The target was a DUF3168 domain-containing protein from Celeribacter, and the sequence shown may be a single domain of it.

Target sequence: MMEAFLGLLLATSDLTALVGNRITWRVQPPGQTARPYVNLQVVGGLRGYSLDGPRRWKTVRVQVDVWASGGGVEAKAVWEAIEDCLSGFSGEVSGVEFSMIRLEGERSRSDRGEDGMPVAGYSGDFSFRWRTVA

Starting minibinder, 63 residues: DPEIAEFAAQFESDEGFIEFMQQKIRRSEERLASPLFDDPEAREIQRQMLANYKRQLDEFLAQ

Here is the predicted structure of the unmutated complex.
Amino acid sequence: MMEAFLGLLLATSDLTALVGNRITWRVQPPGQTARPYVNLQVVGGLRGYSLDGPRRWKTVRVQVDVWASGGGVEAKAVWEAIEDCLSGFSGEVSGVEFSMIRLEGERSRSDRGEDGMPVAGYSGDFSFRWRTVA
Amino acid sequence: DPEIAEFAAQFESDEGFIEFMQQKIRRSEERLASPLFDDPEAREIQRQMLANYKRQLDEFLAQ
């Protein structure tokens, strides 16, 4: 699922025009300080036993974090491209079938970077079910 | 499809959902038409996304 989900984002050229390939699971690679960037994190899913296998539906919740420089215009543009890509998508891509992807909430963020400059961010959780297709 | 209907219910009208899906289709077609979008793997994923958007809209309209 993780590769297919990332593939949806990397195939969205208006998103990659803003962030390049700076879309990663968990953390950015060492030395990557460029903004804007996107982090992806699995924050929820099926509790207890997972019966992994093709065609078994699995429930997941993915947190998507956007960080950009400045007063928030760039962060909002990145976020809108992500939401447009993900929200309302369902179907098969790259051997993974996705149920309807839903945005469960979004929140804006403000912080300071290591250089003391303002940074702006967006975060939200996308929920869906997925299964591998043989 | 109950999943499509549940998602569509968050819109004020059927027309609102239809416009939402038509915009996704149009943007996907614009991406595929761009000569700057030349990664074959990314293009194949975008084609699959486009096919899925069209299927979703067709299923909604057939209800």
């Amino acid at each position: 699922m993780m590769e297919a989900f990332l593939g949806l984002l990397l195939a969205t050229s208006d998103l990659t025009a803003l962030v390049g390939n700076r879309i990663t699971w968990r953390v950015q690679p060492p030395g990557q300080t460029a903004r804007p960037y996107v982090n992806l994190q699995v924050v929820g899913g099926l509790r207890g036993y997972s019966l992994d296998g093709p065609r078994r539906w699995k429930t997941v919740r993915v947190q998507v974090d956007v960080w950009a420089s400045g007063g928030g215009v760039e962060a909002k543009a990145v976020w809108e491209a992500i939401e447009d890509c993900l929200s309302g998508f369902s179907g098969e891509v790259s051997g993974v079938e996705f149920s309807m992807i839903r945005l469960e909430g979004e929140r804006s963020r403000s912080d300071r970077g290591e250089d003391g400059m303002p940074v702006a961010g967006y975060s939200g959780d996308f929920s869906f079910r997925w299964r591998t297709v043989a | 499809d109950p999943e499509i209907a549940e998602f569509a219910a968050q819109f004020e009208s059927d027309e609102g959902f239809i416009e939402f899906m038509q915009q996704k289709i149009r943007r996907s077609e614009e991406r595929l038409a761009s000569p700057l979008f030349d990664d074959p793997e990314a293009r194949e994923i975008q084609r699959q996304m486009l096919a899925n958007y069209k299927r979703q809209l067709d299923e909604f309209l057939a209800q």

The site on the target comprised helix and loop residues from Gly7 to Asp14 and from Glu83 to Ser94, together with Ser99 to Arg102 and the strand residue Arg129. All structures and effects described here were predicted by computation and assessed at the interface, not measured. Each step mutated the current lead, initially the starting design.

## Step 1: R31L

R31L was expected to hurt binding severely. Arg31, in binder helix 2, had rested against target Thr12 and formed salt bridges with target Asp14 and Asp84. Leucine cannot pair with these acids, which may explain why no reliable binding pose emerged.

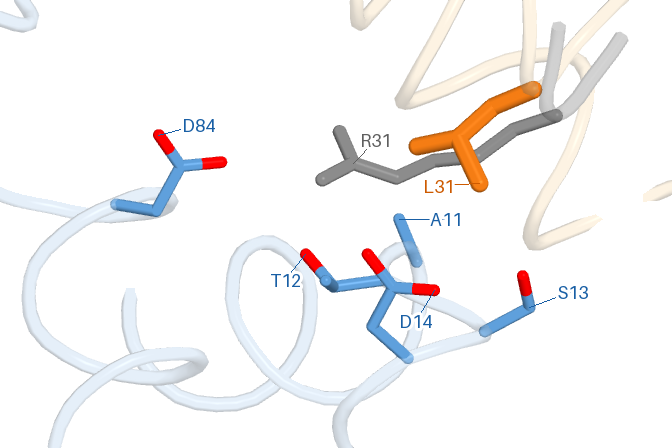
R31L near target Thr12, Asp14 and Asp84, with the old side chain gray, the new one orange and target residues blue. Here and below, any dashes link polar atoms that lie close in one sampled model; the discussion ignores those that don't recur across predictions.

## Step 2: K24E

The helix 2 mutation K24E was expected to hurt greatly. Lys24 had hydrogen-bonded to the target backbone at Asp84 and Ser87 and paired with the Asp84 carboxylate. The variant could not be placed confidently, plausibly because glutamate repels that acid and cannot donate those bonds.

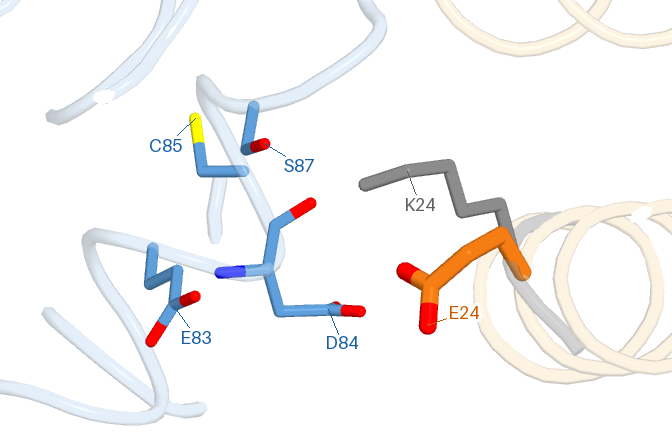
K24E laid onto the earlier pose, beside target Asp84 and Ser87.

## Step 3: F20E

F20E, in helix 2, was expected to hurt. The phenylalanine ring had lain against target Gly88, whereas glutamate sat close to the like charge of target Asp84. Repulsion and lost packing probably outweighed the contacts gained elsewhere.

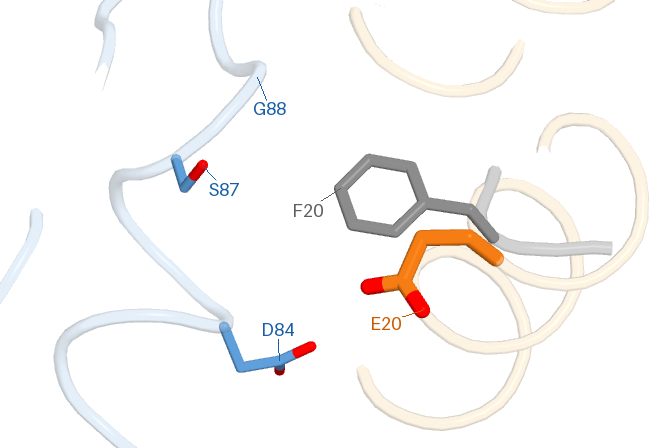
F20E with target Asp84, Ser87 and Gly88.

## Step 4: I45L

In helix 3, I45L was expected to hurt binding. Ile45 had touched target Gly7, Leu8, Ala11 and Val93, while leucine reached only target Leu8 and Phe89. Binder Gln46 also lost its hydrogen bond to Ala11, suggesting that side-chain branching mattered to the surrounding fit.

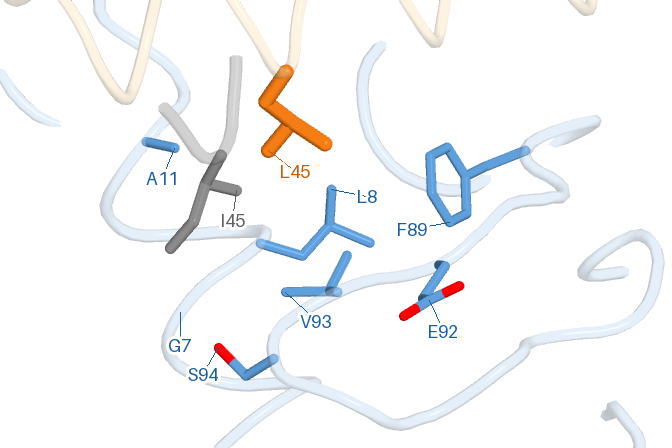
I45L among target Gly7, Leu8, Ala11, Phe89 and Val93.

## Step 5: F7E

The prediction for F7E was that it would hurt. Phe7, in binder helix 1, had contacted target Gly88, Met100 and Arg102. Glutamate still touched Met100 and hydrogen-bonded to its backbone and to target Ser90, but binder Glu3 lost its salt bridge with target Arg129 and approached target Glu97. The new bonds apparently did not compensate.

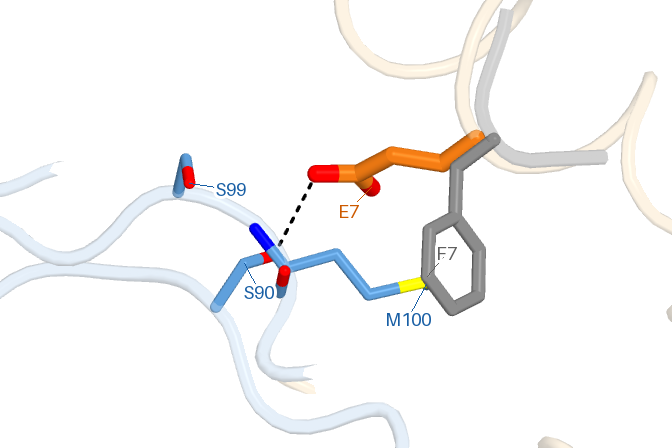
F7E near target Ser90, Ser99 and Met100, with the old binder laid onto the new pose.

## Step 6: Q46L

Q46L was expected to hurt badly. From binder helix 3, Gln46 had hydrogen-bonded to the backbone of target Ala11. A leucine side chain cannot do this, and the lack of a dependable pose suggested that the bond was an anchor.

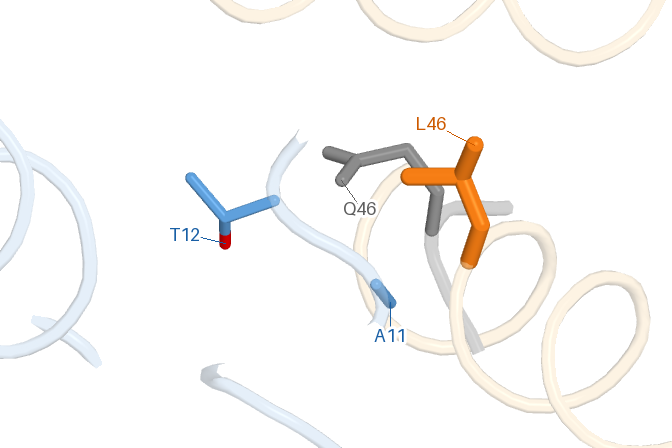
Q46L beside target Ala11 and Thr12.

## Step 7: R31K

R31K was expected to hurt severely, and its pose was uncertain. Lysine kept the positive charge but lacks arginine's broad guanidinium group. Given the leucine result, spanning target Asp14 and Asp84 seemed to require reach and shape as well as charge.

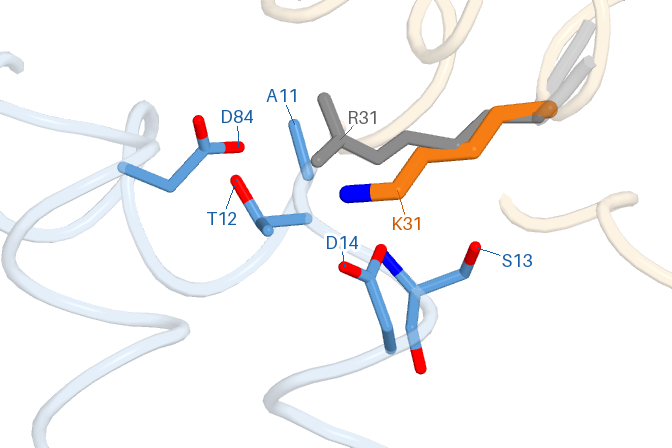
R31K laid onto the earlier pose, near target Asp14 and Asp84.

## Step 8: Q48E

Q48E was expected neither to help nor to hurt, and was not kept. At this helix 3 position, glutamate, like the similarly shaped glutamine, touched target Val93 and hydrogen-bonded to the backbone of target Ser94. The added charge appeared unimportant.

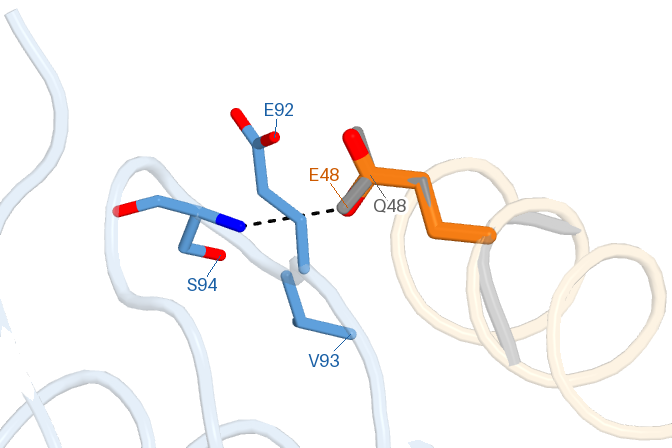
Q48E alongside target Glu92, Val93 and Ser94.

## Step 9: M49L

The helix 3 mutation M49L was expected to hurt greatly. Met49 had nestled against target Leu8 and Phe89, and the variant gave no trustworthy pose. Leucine is also hydrophobic, but its shorter, branched chain may not fit where flexible methionine did.

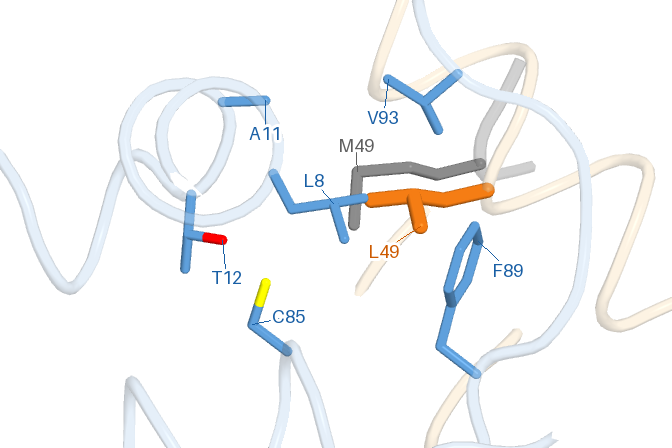
M49L near target Leu8, Cys85 and Phe89.

## Step 10: M49F

M49F was expected to hurt badly, with no convincing complex modelled. A rigid ring may have crowded target Leu8 and Phe89. Taken with M49L, this pointed to a space suited to a slender, unbranched side chain.

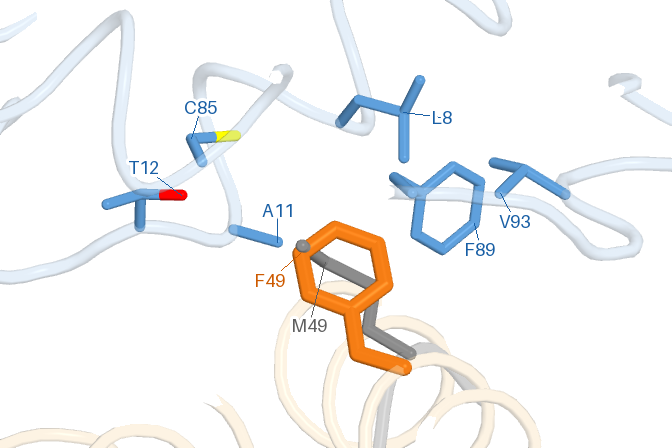
M49F among target Leu8, Ala11 and Phe89.

## Step 11: N52S

Little change was expected from N52S, which was not carried forward. Asn52, in binder helix 3, had lain along target Phe89, Ser90 and Gly91 and hydrogen-bonded to the backbone of target Glu92. Serine kept the Phe89 contact and bonded to the Ser90 backbone, apparently a fair exchange in this design.

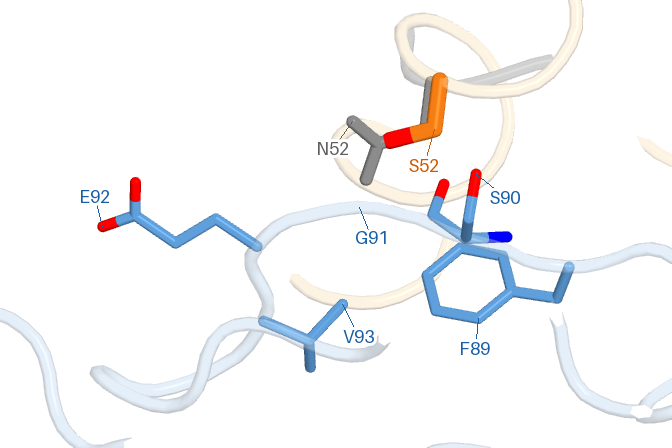
N52S beside target Phe89 to Val93.

## Step 12: N52K

N52K was expected to hurt severely. No reliable pose remained to compare with asparagine's contacts along target Phe89 to Glu92. Long, charged lysine may have been hard to accommodate against a loop that had accepted small, neutral side chains.

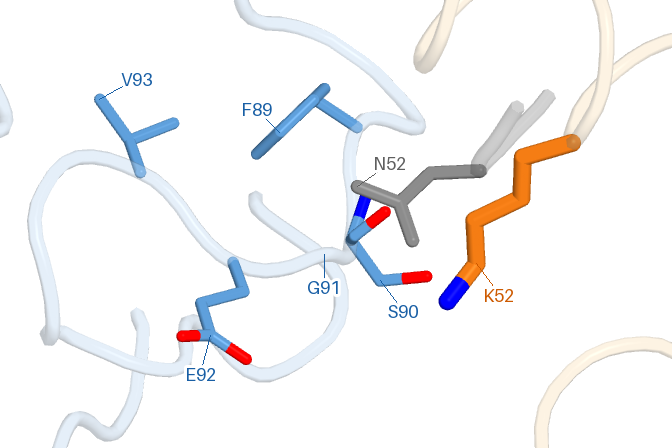
N52K with target Phe89, Ser90, Gly91 and Glu92.

## Step 13: Q48I

Q48I was expected to leave binding about the same, so the starting design remained the current lead. Isoleucine still touched target Val93 but gave up the hydrogen bond to target Ser94. That bond therefore seemed dispensable here.

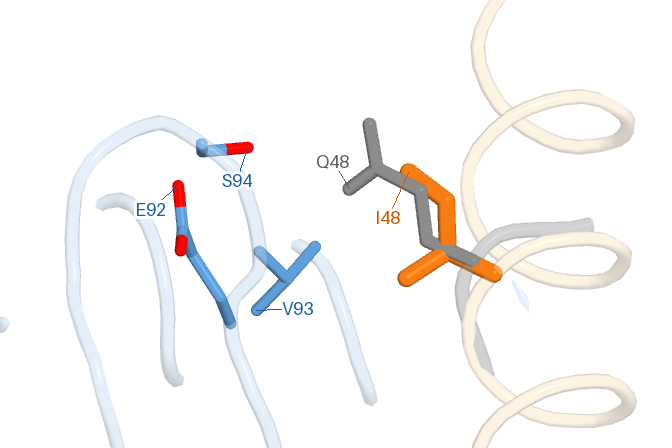
Q48I next to target Val93 and Ser94.

## Step 14: Q56I

Q56I, in helix 3, was expected to help greatly, and the variant became the current lead. Gln56 had hydrogen-bonded to the backbone and side chain of target Ser90. Isoleucine instead packed against target Phe89, Ser90 and Met100, while binder Arg55 took up hydrogen bonding to Ser90. The gain probably came from covering hydrophobic surface while leaving the serine a polar partner.

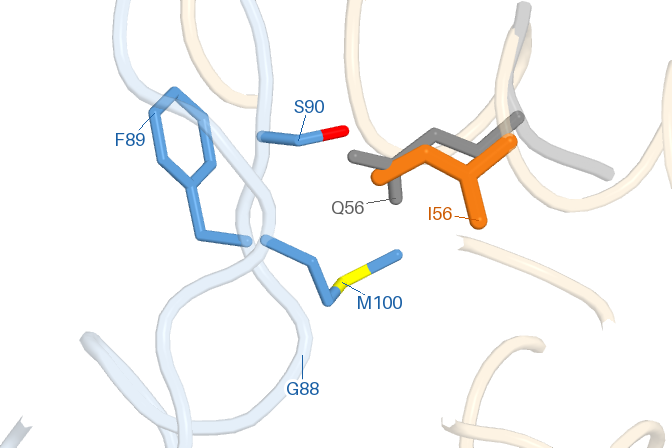
Q56I among target Phe89, Ser90 and Met100.

## Step 15: M21F

Added to the Q56I lead, M21F was expected to hurt badly. Met21, in binder helix 2, had only grazed target Gly88, and phenylalanine made fuller contact. However, binder Gln48 parted from target Val93 and Ser94. The ring may have shifted the binder, though the contacts did not explain so large a penalty.

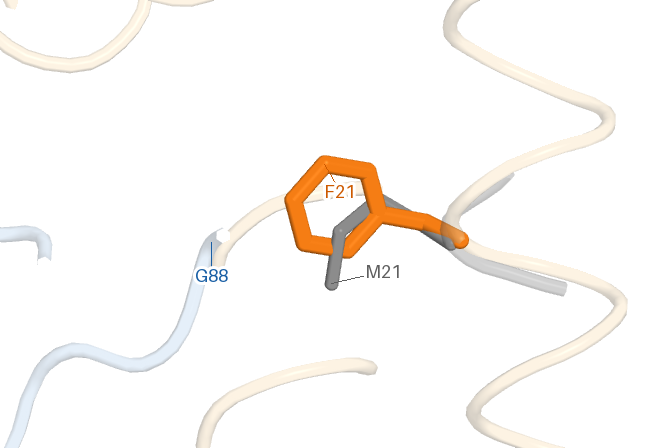
M21F beside target Gly88.

## Step 16: N52S

With Q56I present, N52S was expected to hurt. Serine again bonded to the target backbone at Ser90 instead of Glu92, but now binder Ile56 lost contact with target Phe89, and binder Gln48 lost its bond to target Ser94. Disturbed Ile56 packing may explain why a previously neutral mutation became costly.

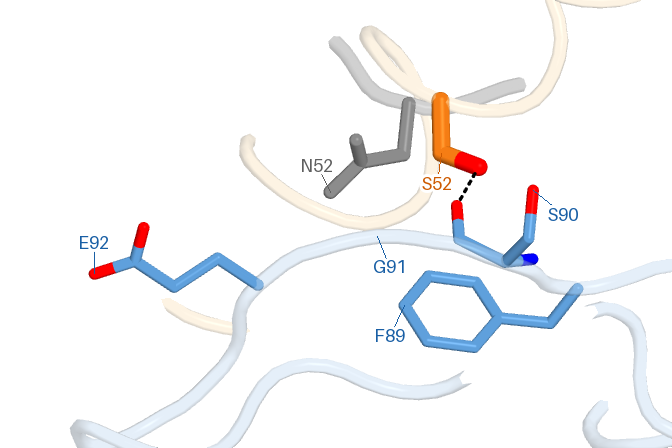
N52S near target Phe89, Ser90 and Glu92.

## Step 17: R31K

On the Q56I lead, R31K was again expected to hurt severely, and the binder could not be positioned with confidence. The added packing in helix 3 apparently could not replace arginine's salt bridges to target Asp14 and Asp84.

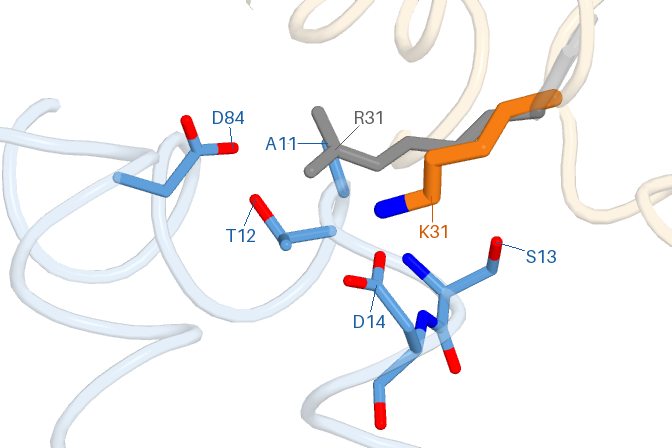
R31K laid onto the earlier pose, with target Thr12, Asp14 and Asp84.

## Step 18: A42L

A42L, in helix 3, was expected to help and was kept. Alanine had touched only target Ala11, whereas leucine also reached target Leu10. Binder Phe37 gained contact with Ala11, although binder Ile45 lost target Leu8. Wider hydrophobic coverage of this target helix was the likely benefit.

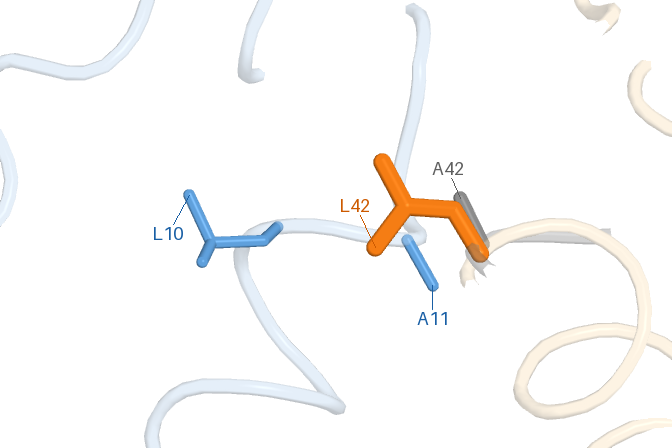
A42L against target Leu10 and Ala11.

## Final design and target preferences

The best design carried Q56I and A42L, which together were expected to help greatly relative to the start. Its interface was predicted with confidence.

Final sequence: DPEIAEFAAQFESDEGFIEFMQQKIRRSEERLASPLFDDPELREIQRQMLANYKRILDEFLAQ

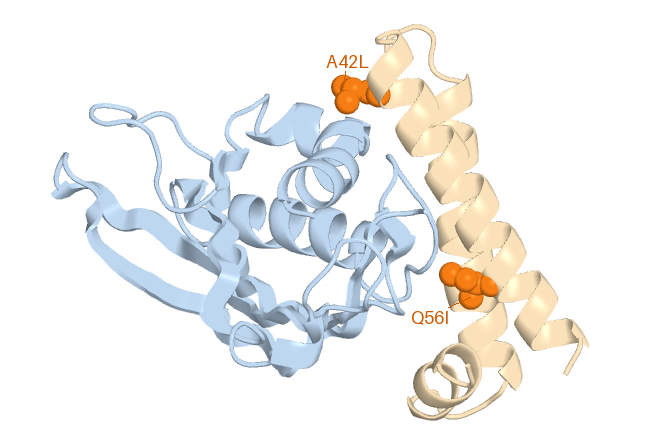
The final complex, with the target pale blue, the binder pale orange and the Q56I and A42L side chains as orange spheres.

The predictions favored a binder that met the target's acidic patch with Arg31, spanning target Asp14 and Asp84, and Lys24, bonding to the nearby backbone. They also favored closely fitted hydrophobic side chains: binder Leu42, Ile45 and Met49 along the target helix containing Ala11, binder Ile56 against target Phe89 and Met100, and binder Phe7 near target Gly88. Amides suited binder positions 46 and 52, where they bonded to the target backbone, while position 48 tolerated acidic or hydrophobic replacements in the starting design.

The predictions disfavored glutamate at binder positions 7, 20 and 24, leucine at 46, phenylalanine at 21 and 49, and lysine at 52, as well as serine there once Ile56 was present. Even the conservative R31K, I45L and M49L were expected to hurt, so this site appeared to select for side-chain shape as well as chemical class.